Scientist: The target is a DUF86 domain-containing protein from Bacteroidales: MKDDRPYIDHILQAITKIRKYTENLTREEFENDELIQDAVIRNIEIIGEATKNLSKEFRKIHSNVPWRAMSGMRDKLIHDYVGIDFDVVWETIKEDMPILEDALKDL

The starting design is a 93-residue minibinder: MKKLSEEEKKEREEAKELFEFAKENLKEYLDKKYGKDIKNKKEARIAFVFRAMLLRFFVHEVVKKEEFKGLSRKEKLKVIKKNADEMLKEYEQ

How does it sit?

Colleague: Its second helix lies along a hydrophobic target patch that includes Pro66, Met70, Met73 and Leu100, with acidic residues around the rim. Its first and fourth helices touch the edges. Every structure and binding effect here is a computational prediction, with nothing measured.

Scientist: Take the binder with glutamate in place of Lys16, phenylalanine for Lys42, threonine for Glu43 and valine for Leu54. The originals touch target Glu91, Asp102 and Asp106, His62, and Ala69, respectively. Does this mutant enhance predicted binding?

Colleague: No, it greatly reduces it, and no reliable pose emerges. Lost salt bridges may contribute, but the four mutations can't be separated. The start remains our reference.

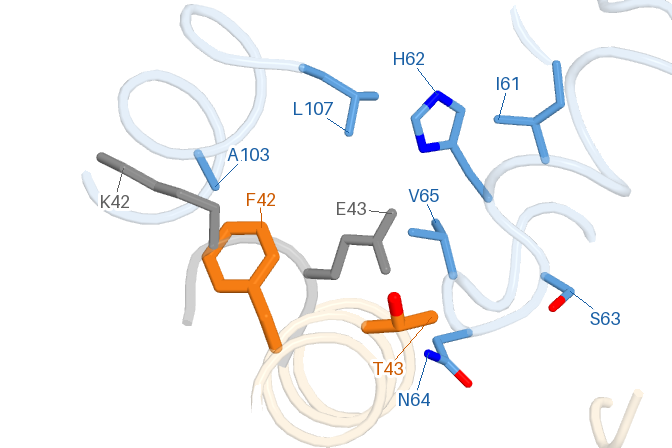
Phe42 and Thr43 near target His62, Ala103 and Leu107, with old side chains gray, new ones orange and target residues blue. The close-ups each come from a single predicted structure, whose polar contacts are dashed; some don't hold up in repeat predictions, and the text doesn't count them.

Scientist: Could arginine in place of Lys2, isoleucine for Lys42, phenylalanine for Ile46 and aspartate for Phe50 give a tighter predicted hold? Lys2's backbone bonds to target Asn32, and Ile46 and Phe50 cover the hydrophobic patch.

Colleague: No, a far looser one, without a dependable pose. Burying aspartate's charge is one plausible cause.

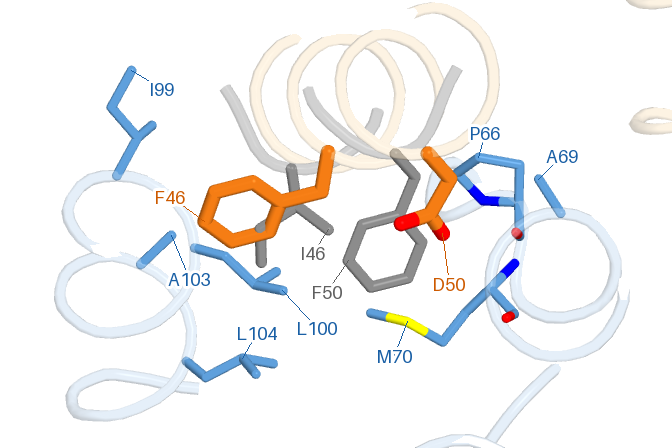
Phe46 and Asp50 near target Pro66, Met70 and Leu100.

Scientist: Binder Tyr91 rests on target Arg68, Ala69 and Gly72. I'm curious whether phenylalanine in its place binds more firmly.

Colleague: No, about as firmly in the prediction. The ring now meets Pro66 and Ala69, so the hydroxyl seems dispensable. Tyrosine stays.

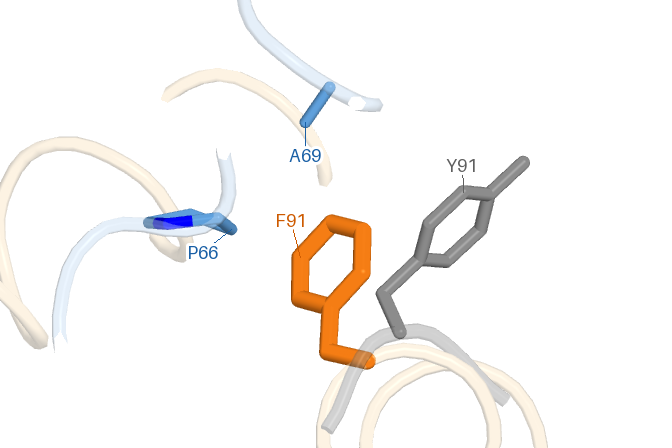
Phenylalanine replacing Tyr91, beside target Pro66 and Ala69.

Scientist: Tell me what aspartate in place of both Arg12 and Arg56, histidine for Lys42 and leucine for Arg51 do to affinity. Arg12 pairs with target Glu31 and Asp87, Arg56 with Glu91 and Asp96, and Arg51 touches Pro66.

Colleague: They sharply lower predicted affinity, leaving the placement uncertain. Two charge reversals facing acids probably create repulsion.

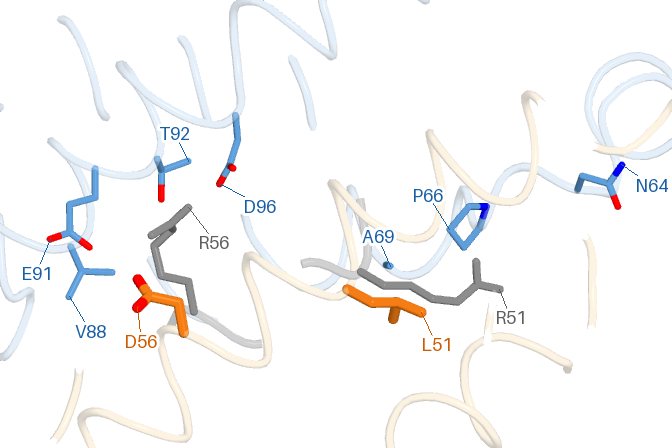
Asp56 and Leu51 near target Pro66, Glu91 and Asp96.

Scientist: Binder Leu54 contacts target Ala69, and Glu90 makes a backbone hydrogen bond with target Arg68. Would isoleucine and lysine in their respective places leave binding unaffected?

Colleague: Yes, predicted binding is essentially unaffected, so neither is kept. Ile54 still covers Ala69, as suits a similar hydrophobe, while Lys90 only grazes Arg68.

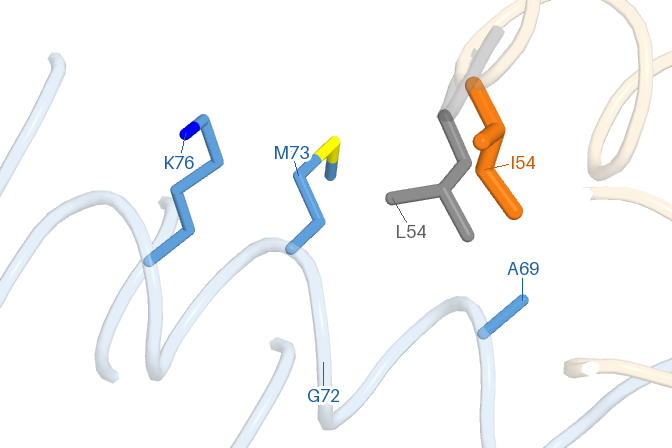
Isoleucine replacing Leu54, near target Ala69 and Met73.

Scientist: Tyr34, in the binder's first helix, hardly reaches target Asn64. Does phenylalanine in its place enhance binding?

Colleague: Yes, it enhances predicted binding and becomes the reference. Phe34 settles against Asn64, perhaps fitting closer without the hydroxyl, although binder Lys16 loses its salt bridge.

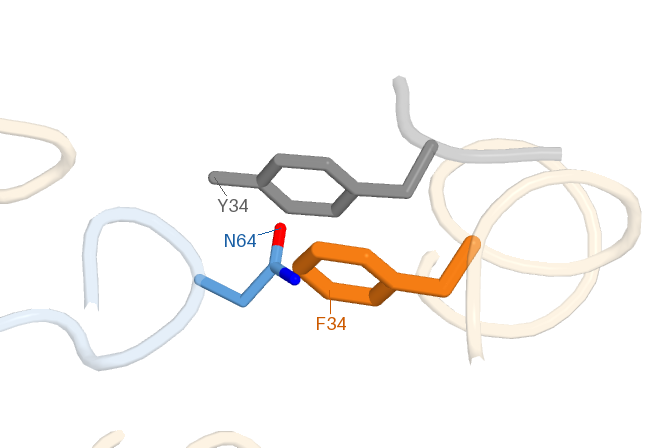
Phenylalanine replacing Tyr34, beside target Asn64.

Scientist: Binder Arg56 now pairs with target Glu91, Glu95 and Asp96. Could histidine in its place tighten the hold?

Colleague: No, the modelled hold is much looser. His56 hydrogen-bonds to Glu91 and Glu95, but the salt bridges vanish. A short, mostly neutral side chain probably serves this acidic cluster poorly.

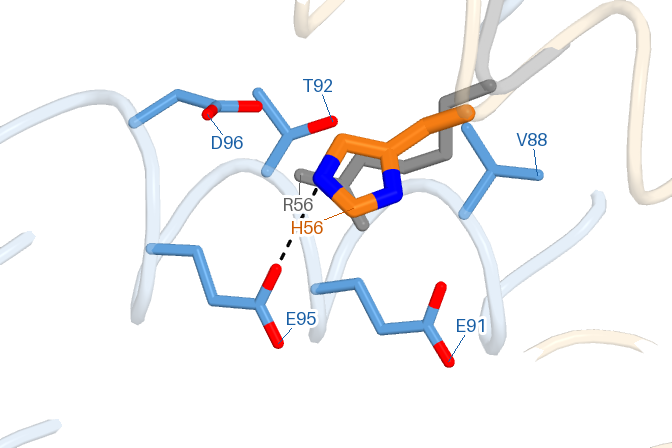
Histidine replacing Arg56, near target Glu91, Glu95 and Asp96.

Scientist: What about leucine in place of Val49 and phenylalanine for Met53? Val49 touches target Asp96, Ile99 and Leu100, and Met53 touches Met73, Thr92 and Asp96. Is the target bound more firmly?

Colleague: No, far less firmly, by prediction. Leu49 keeps its partners, but Phe53 trades Thr92 and Asp96 for Leu77, and binder Phe50 loses Val65 and Leu100. The added bulk may prevent close seating.

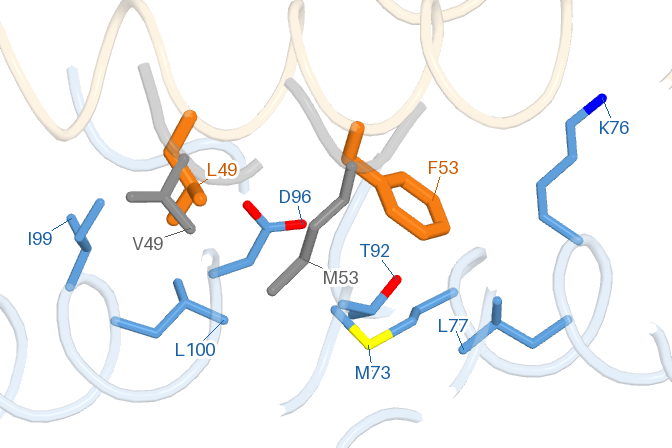
Leu49 and Phe53 near target Met73, Leu77 and Leu100.

Scientist: Tell me how affinity responds to asparagine in place of both Lys16 and His60, tryptophan for Phe57 and tyrosine for Lys64. Lys16 sits near target Arg27, Phe57 touches Met73 and Leu77, His60 bonds to Glu91, and Lys64 pairs with Asp85.

Colleague: Predicted affinity falls steeply, with no trustworthy pose. Crowding by tryptophan or lost polar contacts could be responsible.

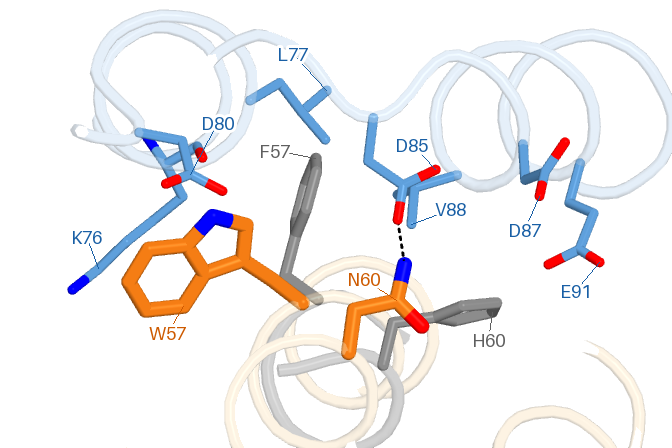
Trp57 and Asn60 near target Leu77, Val88 and Glu91.

Scientist: Binder Phe50 lies on target Val65, Pro66, Met70 and Leu100. Is it true that leucine in its place leaves binding unaffected?

Colleague: No, predicted binding rises, and this becomes the reference. Leu50 retains Pro66, Met70 and Leu100, while binder Glu43 picks up Val65. A smaller hydrophobe may let the helix settle better.

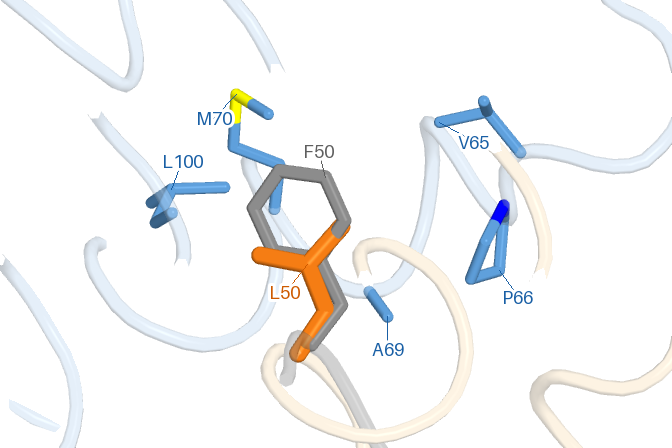
Leucine replacing Phe50, near target Pro66, Met70 and Leu100.

Scientist: Does leucine in place of Tyr91, now against target Arg68 and Ala69, enhance binding?

Colleague: No, computed binding is about unaltered, and tyrosine stays. Leu91 touches Arg68 and Gly72, suggesting this edge needs no aromatic ring.

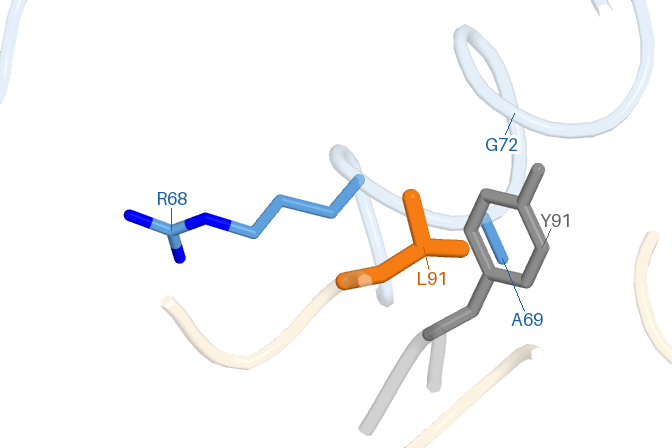
Leucine replacing Tyr91, near target Arg68, Ala69 and Gly72.

Scientist: Could lysine in place of both Arg12 and Arg45, phenylalanine for Leu54 and glutamate for Gln93 tighten the hold? The arginines pair with target Glu31, Asp87 and Asp102, Leu54 touches Ala69 and Met73, and Gln93 brushes Arg68.

Colleague: No, the predicted hold is far looser, and no convincing pose forms. Both positive charges survive, so shape may matter, but the cause is unresolved.

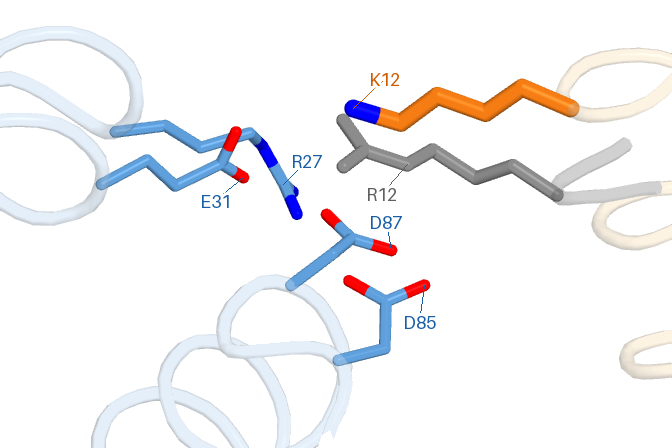
Lysine replacing Arg12, near target Glu31 and Asp87.

Scientist: I wonder whether lysine in place of Leu50, over target Pro66, Met70 and Leu100, binds more firmly.

Colleague: No, much less firmly in the prediction. The binder shifts, and Lys50 keeps Pro66 but leaves Met70 and Leu100, bonding to the backbone of Ser63. Its charge apparently avoids the hydrophobic patch.

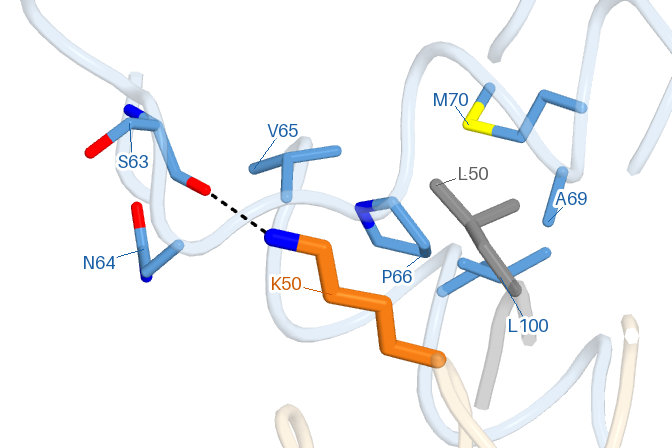
Lysine replacing Leu50, near target Ser63, Pro66 and Met70.

Scientist: Binder Lys42 pairs with target Asp102 and Asp106. Tell me what arginine in its place does to affinity.

Colleague: It leaves predicted affinity about unchanged and isn't adopted. Arg42 pairs with Asp106 alone, so the Asp102 bridge looks expendable.

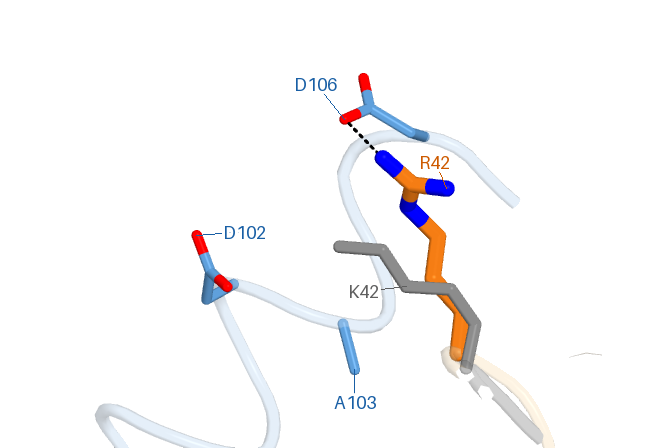
Arginine replacing Lys42, near target Asp102 and Asp106.

Scientist: Would aspartate in place of Leu50, on that Pro66, Met70 and Leu100 patch, leave binding unaffected?

Colleague: No, predicted binding drops heavily, with no credible pose. A carboxylate there would probably shed water without finding a partner.

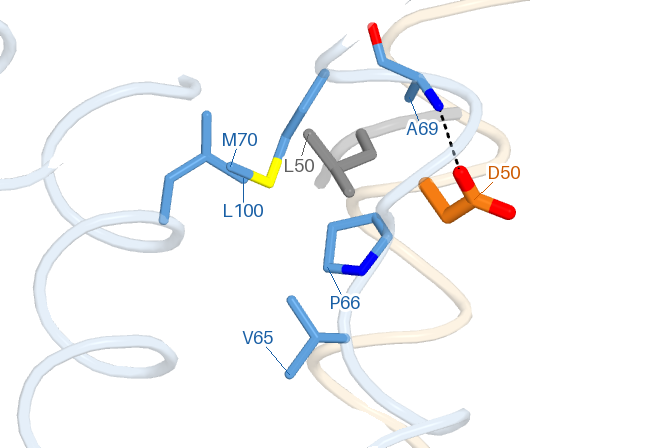
Aspartate replacing Leu50, near target Pro66, Met70 and Leu100.

Scientist: Does isoleucine in place of Leu50, with serine for Arg51, leucine for Glu61 and histidine for Gln93, enhance binding? The last three originals lie by target Pro66, Asp80 and Arg68, respectively.

Colleague: No, modelled binding is roughly unaltered, so the reference stands. Ile50 covers Pro66, Ala69 and Met70, plausibly preserving the hydrophobic fit. Ser51 and Leu61 make no lasting contact, and His93 skims Arg68.

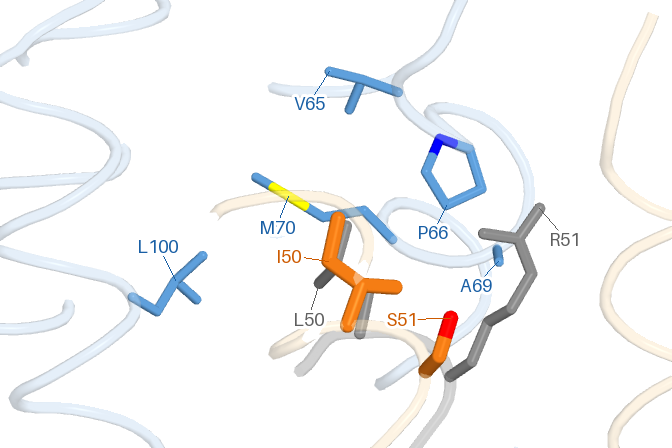
Ile50 and Ser51 near target Pro66, Ala69 and Met70.

Scientist: Could tyrosine in place of Arg12, asparagine for Glu43, threonine for Glu90 and phenylalanine for Tyr91 tighten the hold? Arg12 pairs with target Glu31 and Asp87, Glu43 bonds to His62 and Asn64, and the other two touch Arg68.

Colleague: No, the computed hold is far looser and the pose unreliable. Phe91 was tolerated earlier, so I suspect the other mutations.

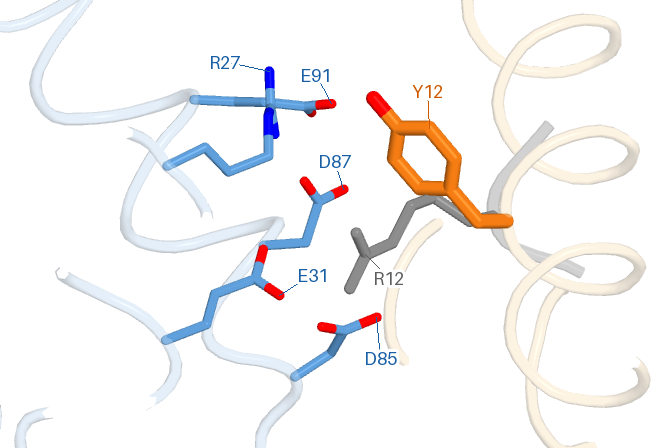
Tyrosine replacing Arg12, near target Glu31 and Asp87.

Scientist: Binder Glu8 has no regular partner, while Lys42 bridges to target Asp102 and Asp106. With arginine and threonine in their respective places, is the target bound more firmly?

Colleague: Yes, more firmly by prediction, and both enter the reference. Arg8 pairs with Glu31 and Asp87, and Thr42 nestles against Asp106 and Leu107. Better charge matching or packing could explain it, as neither mutation appears alone.

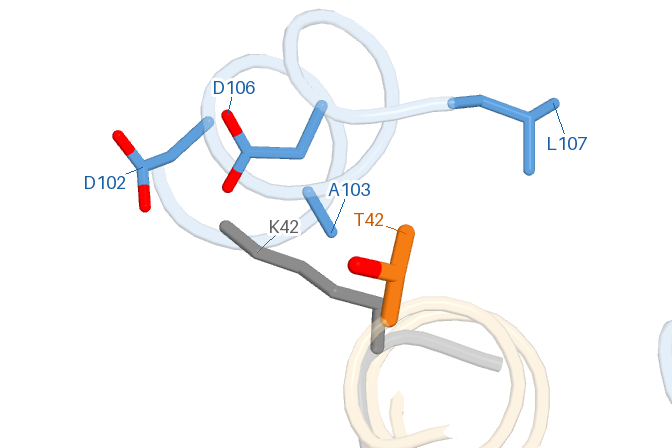
Threonine replacing Lys42, near target Asp106 and Leu107.

Scientist: Tell me what leucine in place of Arg12, tryptophan for Ile38, alanine for Val49 and threonine for Ala84 do to affinity. Arg12 pairs with target Glu31 and Asp87 but sits near Arg27. Ile38 grazes Asn64, Val49 touches Asp96, Ile99 and Leu100, and Ala84 has no steady partner.

Colleague: They raise predicted affinity, and all are kept. Leu12 rests on Asp87, Ala49 retains Ile99 and Leu100, and Trp38 and Thr84 make no sustained contact. Binder Arg8 now pairs with Asp85 and Asp87, perhaps making Arg12 redundant. Less repulsion from Arg27 or less bulk at 49 may help, but the credit can't be divided.

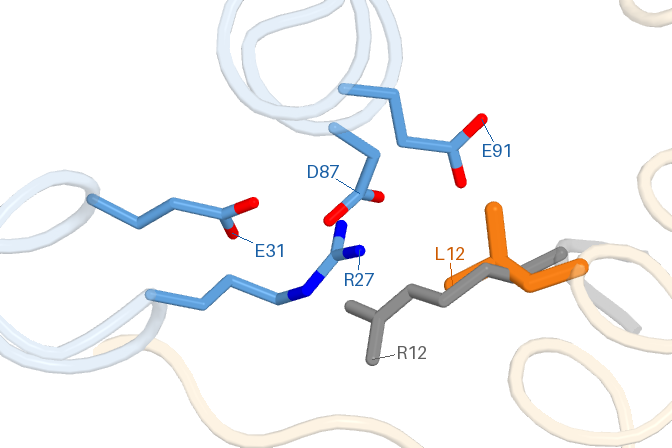
Leucine replacing Arg12, near target Arg27, Glu31 and Asp87.

Scientist: Which design comes out best overall?

Colleague: That last mutant, predicted to bind far better than the start, with a confident interface: MKKLSEERKKELEEAKELFEFAKENLKEYLDKKFGKDWKNKTEARIAFALRAMLLRFFVHEVVKKEEFKGLSRKEKLKVIKKNTDEMLKEYEQ

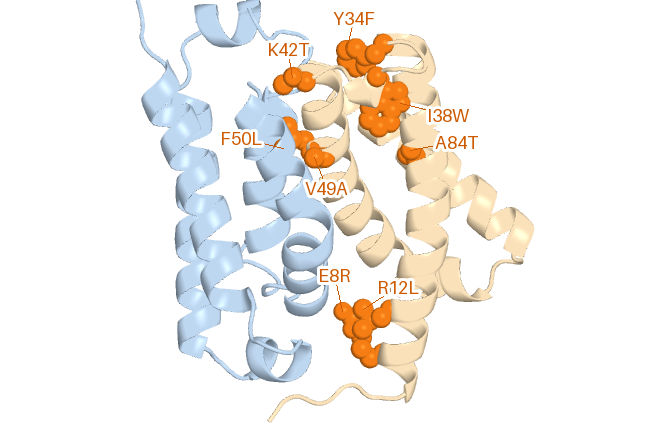
The final complex, with the target pale blue, the binder pale orange and side chains that differ from the start as orange spheres.

Scientist: So what does this target want from a binder?

Colleague: The predictions favor a second helix with hydrophobic side chains of modest size: Ile46, Ala49, Leu50, Met53 and Leu54, covering the target from Val65 to Met73 and from Ile99 to Leu107. Position 50 is the clearest case, where leucine beats phenylalanine and either charge is very costly.

Around that core, they favor binder Arg56 at target Glu91 and Asp96, and phenylalanine at binder position 34, against target Asn64. Arg8 by target Asp85 and Asp87, Leu12 and Thr42 also feature, though their support comes only from combined mutations. Binder position 91 accepts tyrosine, phenylalanine or leucine. The predictions argue against charge in the hydrophobic patch, giving up arginine at 56, and enlarging 49 and 53 together.